The starting design is a 116-residue nanobody (VHH) set against a bacterial NADH-quinone oxidoreductase subunit C. Numbering runs sequentially along each chain and follows no antibody scheme.

Target: MTLEEIHQKLLTKFPQAVQGIEETVPEKSLKINPEHIISVIRFMKEEMQFETLGDLCGLDYPALPASCVAYHMQSYAHKMVVRLKCYLPRDGASIESVTALFKAANWLEREAFDMFGIRFNGHPELRRILCPEDWVGHPLRKDYQTPDYYNGMPVPLYFDNSNESPAGNAKT

Starting design: QVQLQESGGGLVQPGGSLRLSCAASGDISSLILMGWYRQSPGKQRELVATITKRGRKLHVYSVKGRFTISRENAKNAWYLQMNSLKPEDTGVYYCHAKDEDDEESWGQGTQVTVSS

Predicted starting complex, target first:
Amino acid sequence: MTLEEIHQKLLTKFPQAVQGIEETVPEKSLKINPEHIISVIRFMKEEMQFETLGDLCGLDYPALPASCVAYHMQSYAHKMVVRLKCYLPRDGASIESVTALFKAANWLEREAFDMFGIRFNGHPELRRILCPEDWVGHPLRKDYQTPDYYNGMPVPLYFDNSNESPAGNAKT
Amino acid sequence: QVQLQESGGGLVQPGGSLRLSCAASGDISSLILMGWYRQSPGKQRELVATITKRGRKLHVYSVKGRFTISRENAKNAWYLQMNSLKPEDTGVYYCHAKDEDDEESWGQGTQVTVSS
Repeated sequence: MTLEEIHQKLLTKFPQAVQGIEETVPEKSLKINPEHIISVIRFMKEEMQFETLGDLCGLDYPALPASCVAYHMQSYAHKMVVRLKCYLPRDGASIESVTALFKAANWLEREAFDMFGIRFNGHPELRRILCPEDWVGHPLRKDYQTPDYYNGMPVPLYFDNSNESPAGNAKT
Repeated sequence: QVQLQESGGGLVQPGGSLRLSCAASGDISSLILMGWYRQSPGKQRELVATITKRGRKLHVYSVKGRFTISRENAKNAWYLQMNSLKPEDTGVYYCHAKDEDDEESWGQGTQVTVSS
């Protein structure tokens, strides 16, 4: 099965949801209307043998402006990964949670919320995983600056972002 | 259920270095956080450093520039490189893990003593 075949099948099933193929490196992505993400992902999981969520990550595009959620839909039967991307308003970004479909989405959505400020509606417990709950800001946004002080005290925490990719590719 | 075992603690002079290792009993692919805590006598256990499944690192400010967390997924292990050690760093160091279900695992602890 090819990406073009997947694109056509999704376009046929969800003509309002599929916004096209995005030519990104190292792999192409399917651009999906965020309002339909649950229906698209459910269909891919239940009808197309994309049984595993291999990754879910946030992205920040200040120049658009936009936030983005990327989903890596994995099929062992087809021996492939399909990347879906949903673009969101950069301020007030929100999208429906996929935790009802994939247990793995729980912490992945919490990480995207913590690092990028993207909210996931219907997540059972959407809270930060790394930053303290009262921490101001989201460390992987491209305009983030670590403050010298936090609540009038020297900053108690230090983030090392030198080894991380905002494009959502897991290194390990 | 992942079992954790620390190694690499000991007695060291101020300004010295130690490298702590945490060995996990199984595959760490389900872990979302892997970290180090320490406990001085009469004090609460406190975070020192943590690394996420994606490789994002957080250190407490008191160890900035001195301590570095890292991991090796192939060895099911993570590490704390401790440089420029101070007497204030003395304590029992515990490795810590949290999985995708928010279940926590702790090691038994290794003593680090920094004294002149």

CDR2 makes most of the contact. Binder residues K57, H59 and Y61 pair backbone to backbone with the target's D160, Y158 and P156, while binder R54 and R56 reach into an acidic patch around target E111. CDR1 and CDR3 flank target W107, and binder D102 faces target R110 and R127. Every structure and outcome here is computed, and none has been tested by experiment.

## Variant 1: K57R

Binder K57 hydrogen-bonds through its backbone to target D160. The predicted consequence of K57R is preserved binding, and the swap is not kept. Arginine retains that bond and adds packing and a salt bridge with D160, apparently to little benefit.

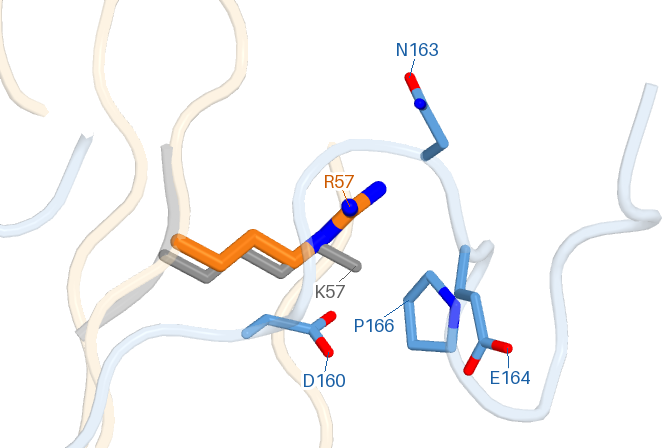
K57R near target D160, N163 and E164, with the old side chain gray, the new one orange and target residues blue. Each close-up shows one of several predicted models, with close polar atoms joined by dashes; the text counts only contacts that most of the models share.

## Variant 2: R56K, E100M, D102E

Binder R56 forms salt bridges with target E111 and E164 and lies against M115 and L140. Binder E100 rests on target W107, and binder D102 pairs with target R110 and R127. Predicted binding after these swaps is worse than that of the working design. The variant finds no reliable placement, and no single swap can be blamed.

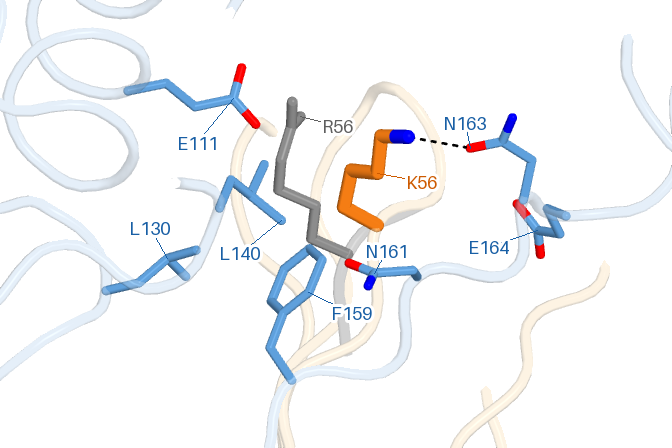
R56K near target E111, L140 and E164.

## Variant 3: R54K

Binder R54 forms salt bridges with target D55 and E111 and hydrogen-bonds to the backbone of target L56. Incorporating R54K is not expected to alter affinity, so arginine stays. Lysine reproduces these interactions and also packs against target W107 and L108, suggesting that positive charge matters more than the exact end group.

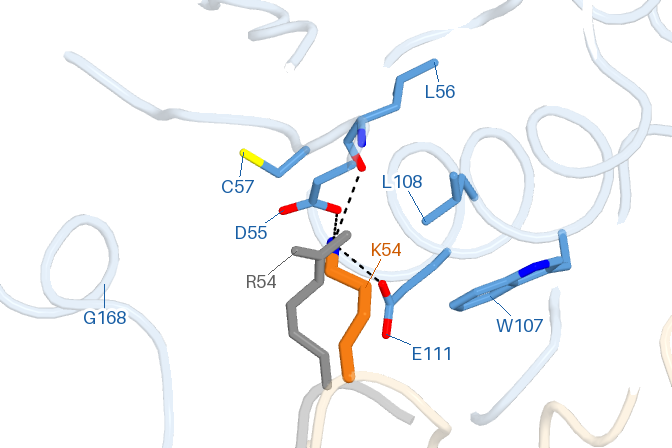
R54K near target D55, L56 and E111.

## Variant 4: D102I

Binder D102 sets its carboxylate against target R110 and R127. Modelling D102I suggests poorer binding, and no dependable pose emerges. Isoleucine cannot pair with arginine, so the swap probably removes an electrostatic anchor.

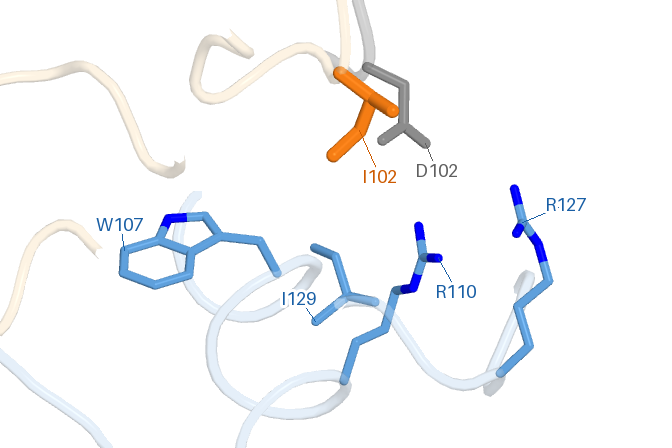
D102I near target R110 and R127.

## Variant 5: R54L, D102T

Binder R54 pairs with target D55 and E111, and binder D102 with target R110 and R127. The computed consequence of neutralizing both is weakened binding, with no settled pose. Lost charge pairing is a plausible cause, though this variant cannot separate the sites.

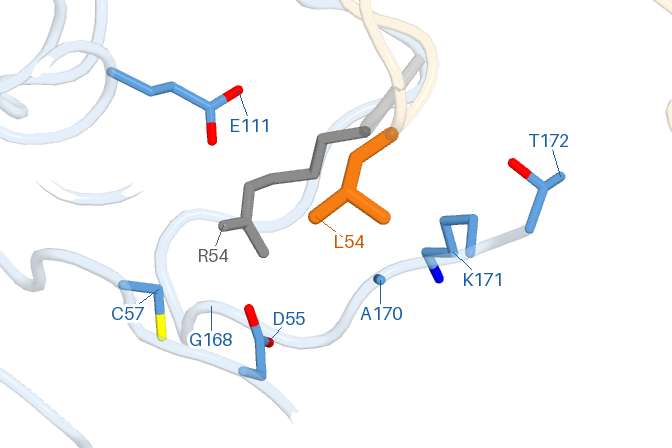
R54L, laid onto the earlier design's pose, near target D55 and E111.

## Variant 6: G55Y

Binder G55 only grazes target E164. Predicted binding after G55Y is on par with that of the working design, which stays unchanged. The tyrosine merely brushes target N163, so its ring seems to find no surface to cover.

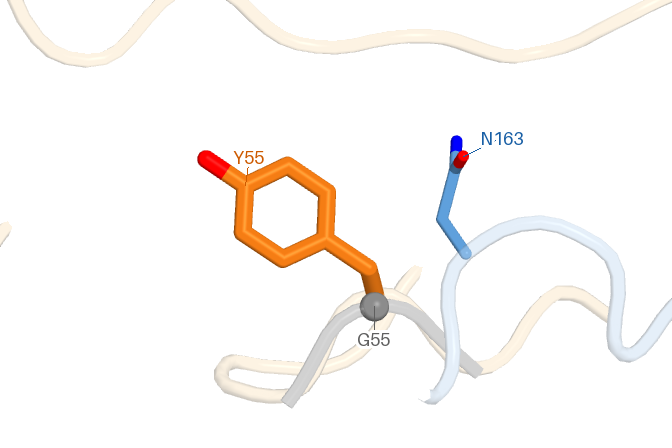
G55Y near target N163.

## Variant 7: G55A

The same glycine, at the fringe of target E164, now gains just a methyl group. Incorporating G55A is expected to leave affinity as it is, and it is not kept. Alanine only skims target E164 and S165. With small and large side chains both tolerated, the position appears peripheral.

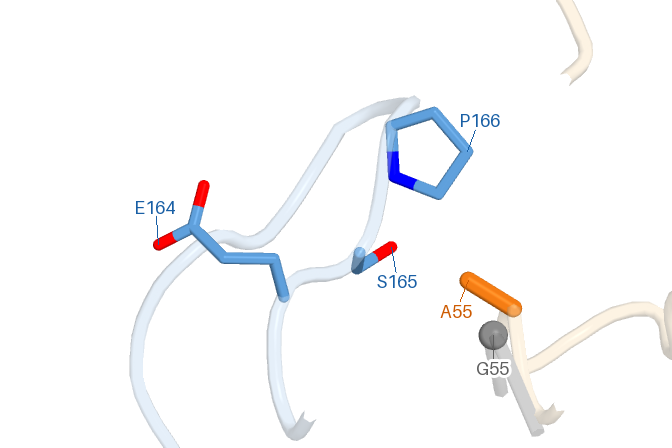
G55A near target E164, S165 and P166.

## Variant 8: H59L

Binder H59 pairs its backbone with that of target Y158. Modelling H59L suggests better binding, and this becomes the working design. Leucine keeps the backbone bond and packs on Y158, as does neighbouring binder L58, while binder R56 stops packing on target E164. Histidine also packs on Y158 in some earlier variants without benefit, so the gain may come from a more hydrophobic partner for the ring.

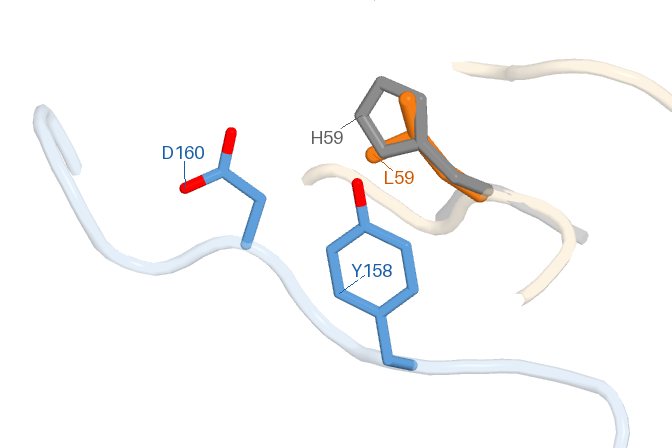
H59L near target Y158 and D160.

## Variant 9: D102G

Binder D102 still pairs with target R110 and R127. The predicted consequence of D102G is weakened binding. Glycine makes no lasting contact with the target. Since both deleting the side chain and making it hydrophobic do harm, the missing carboxylate is the likely common cause.

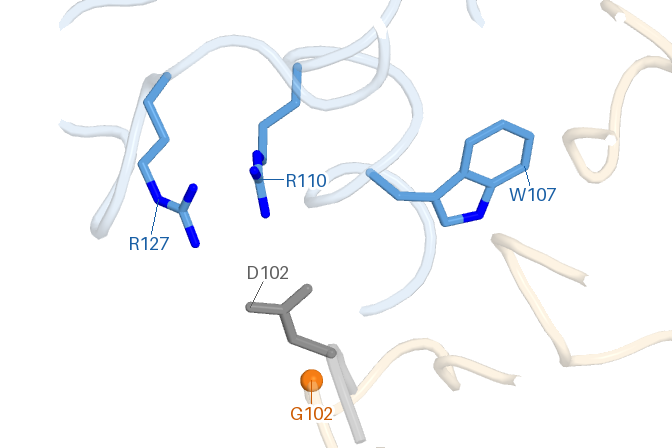
D102G near target W107, R110 and R127.

## Variant 10: R56D, L59I, D102S

Binder R56 pairs with target E111 and packs on M115 and L140. Binder L59 lies on target Y158, and binder D102 meets the target's arginines. Predicted binding after these swaps is far worse than that of the working design, with no trustworthy pose. Aspartate may repel target E111, and serine gives up the charge at binder 102, but the effects cannot be separated.

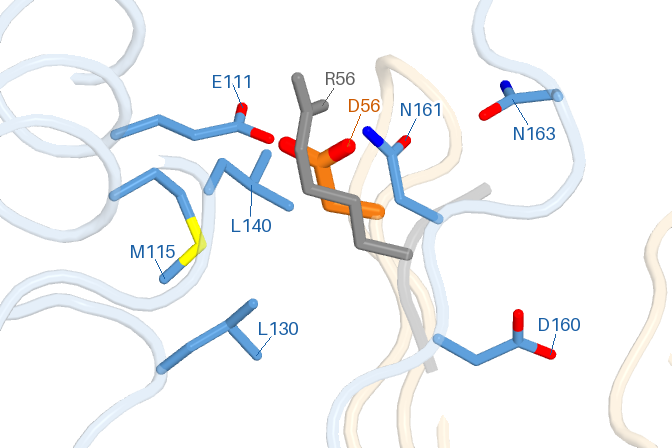
R56D near target E111, M115 and L140.

## Variant 11: G55N, R56Y

Binder G55 now has no consistent contact, while binder R56 spans target E111, M115 and L140. Incorporating G55N and R56Y is predicted to boost affinity, and both are carried forward. Asparagine stays clear of the target. Tyrosine gives up the salt bridge but packs on target E111, M115, L140 and E164. Elsewhere, binder T50 reaches target L130 and binder L58 leaves target Y158. A ring may suit this partly nonpolar site, although neither swap is tested alone.

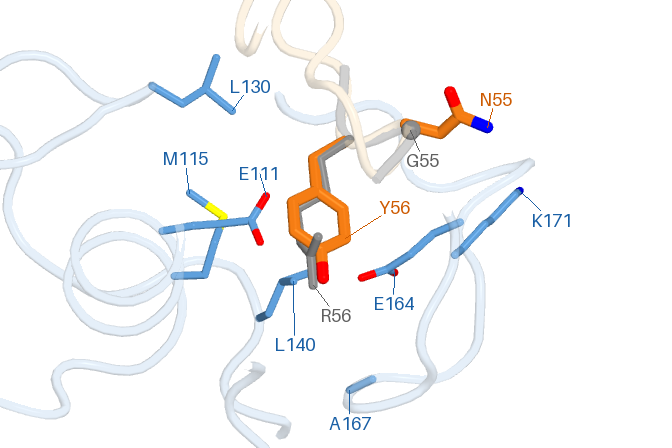
R56Y and G55N near target E111, M115, L140 and E164.

## Variant 12: I32Q

Binder I32, in CDR1, packs on target W107. Modelling I32Q suggests better binding, and the swap joins the working design. Glutamine keeps the packing and adds a hydrogen bond to W107. Binder L33 also comes onto the tryptophan, while binder K53 and E100 leave it. The gain plausibly reflects a side chain that both covers W107 and offers it a polar partner.

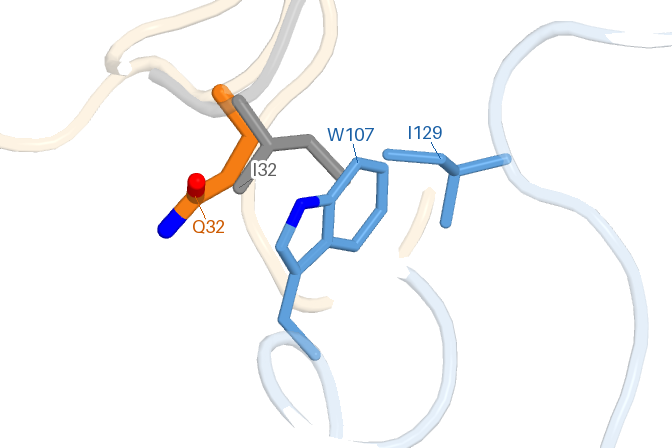
I32Q near target W107 and I129.

## Variant 13: R54L

Binder R54 still engages target D55, E111 and the backbone of target L56. The computed consequence of R54L alone is greatly weakened binding, with no credible placement. Lysine serves here and leucine does not, which suggests that this acidic pocket needs a positive, hydrogen-bonding side chain.

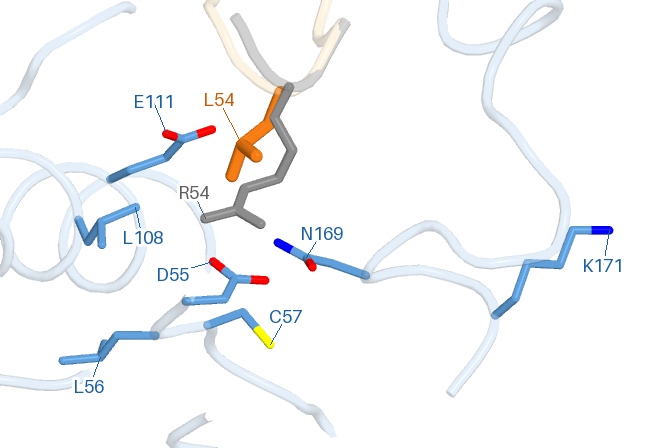
R54L near target D55, L56 and E111.

## Variant 14: D101K

Binder D101 makes only glancing contact with target K103. Predicted binding after D101K matches that of the working design, so aspartate stays. The lysine holds no stable contact, and charge seems to matter much less here than at neighbouring binder 102.

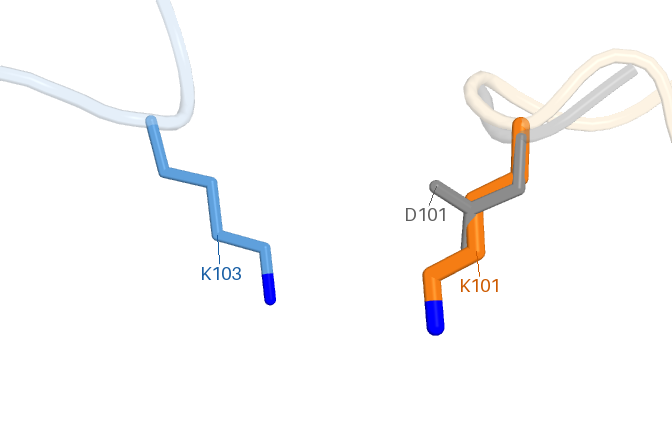
D101K near target K103.

## Variant 15: L59M

Binder L59 packs on target Y158 and bonds to its backbone. Incorporating L59M is not expected to change affinity, and leucine stays. Methionine preserves both interactions, and binder E100 returns to target W107. A flexible nonpolar chain apparently serves as well as a branched one.

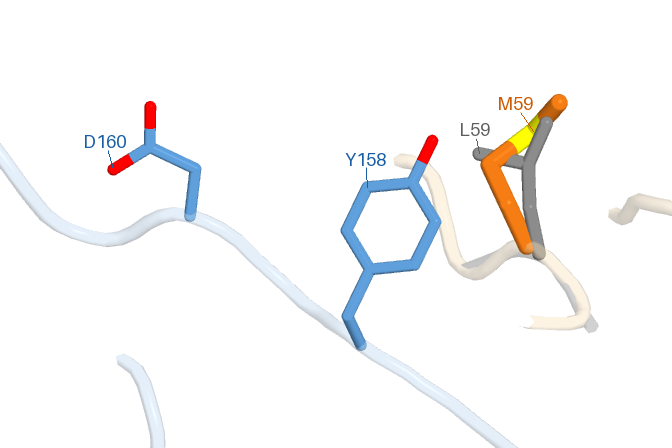
L59M near target Y158 and D160.

## Variant 16: L59F

The same leucine on target Y158 now becomes aromatic. Modelling L59F suggests unchanged binding, and it is not adopted. Phenylalanine keeps the Y158 contacts and extends to target D160, while binder K57 stops packing there. The site seems to favor hydrophobicity without demanding one shape.

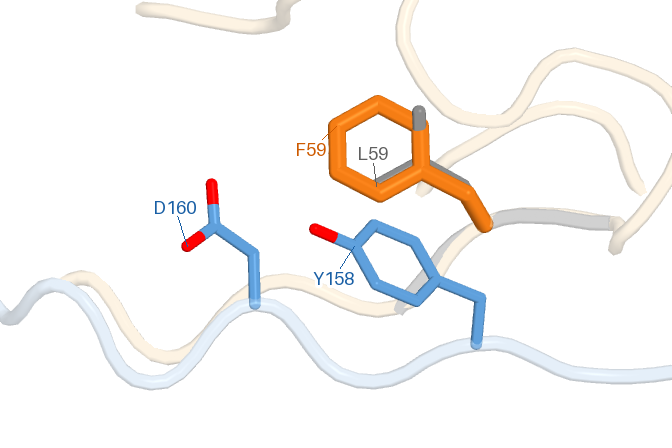
L59F near target Y158 and D160.

## Variant 17: I28T, M34S, L58M

Binder I28 and M34, in CDR1, have no persistent target contact. Binder L58 sits against target L130, L157, Y158 and F159. The predicted consequence of these swaps is strengthened binding, and all are kept. Threonine and serine remain off the target, while methionine packs on target L130, L157 and F159 but not Y158. The contacts do not explain the gain, and no one swap can be credited.

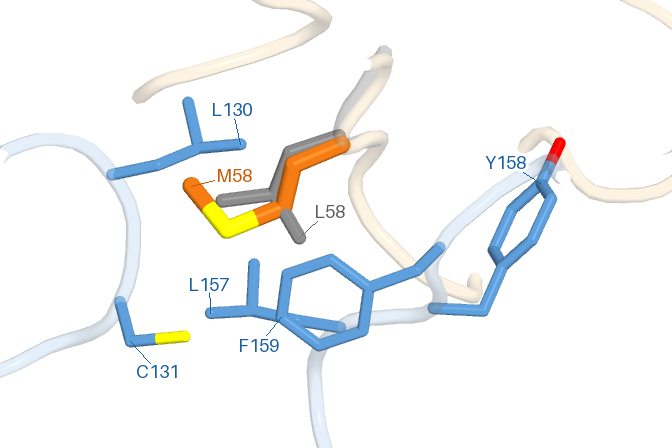
L58M near target L130, L157, Y158 and F159.

## The final design

Variant 17 is the best overall, carrying I28T, I32Q, M34S, G55N, R56Y, L58M and H59L. Its interface is modelled with confidence, and its predicted binding is far better than that of the start.

Final design: QVQLQESGGGLVQPGGSLRLSCAASGDTSSLQLSGWYRQSPGKQRELVATITKRNYKMLVYSVKGRFTISRENAKNAWYLQMNSLKPEDTGVYYCHAKDEDDEESWGQGTQVTVSS

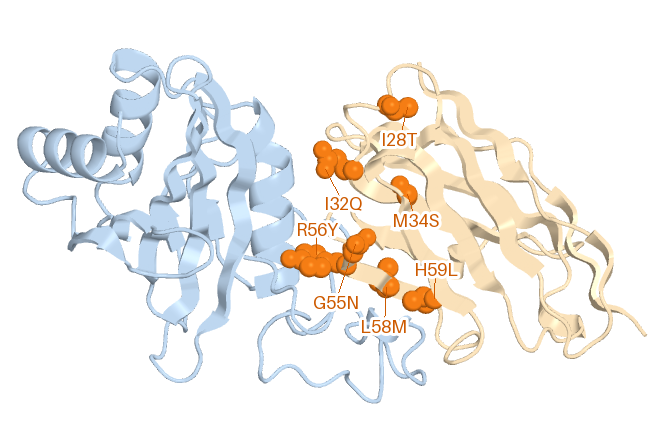
The final complex, with the target pale blue, the binder pale orange and side chains that differ from the start as orange spheres.

## What this target wants

The predictions favor charged anchors: arginine or lysine at binder 54 for target D55 and E111, and aspartate at binder 102 for target R110 and R127. They also favor backbone pairing of binder 57, 59 and 61 with the target's P156 to D160 stretch, with leucine, methionine or phenylalanine at binder 59 against target Y158.

At binder 32, glutamine is favored for packing and hydrogen bonding to target W107. The best model also has tyrosine at binder 56 over target M115 and L140, and methionine at binder 58 among target L130, L157 and F159, though each arrives alongside other swaps. Binder 55 and 101 appear tolerant.

The predictions argue against removing the charge at binder 54 or 102 and, less certainly, against placing an acid at binder 56 beside target E111.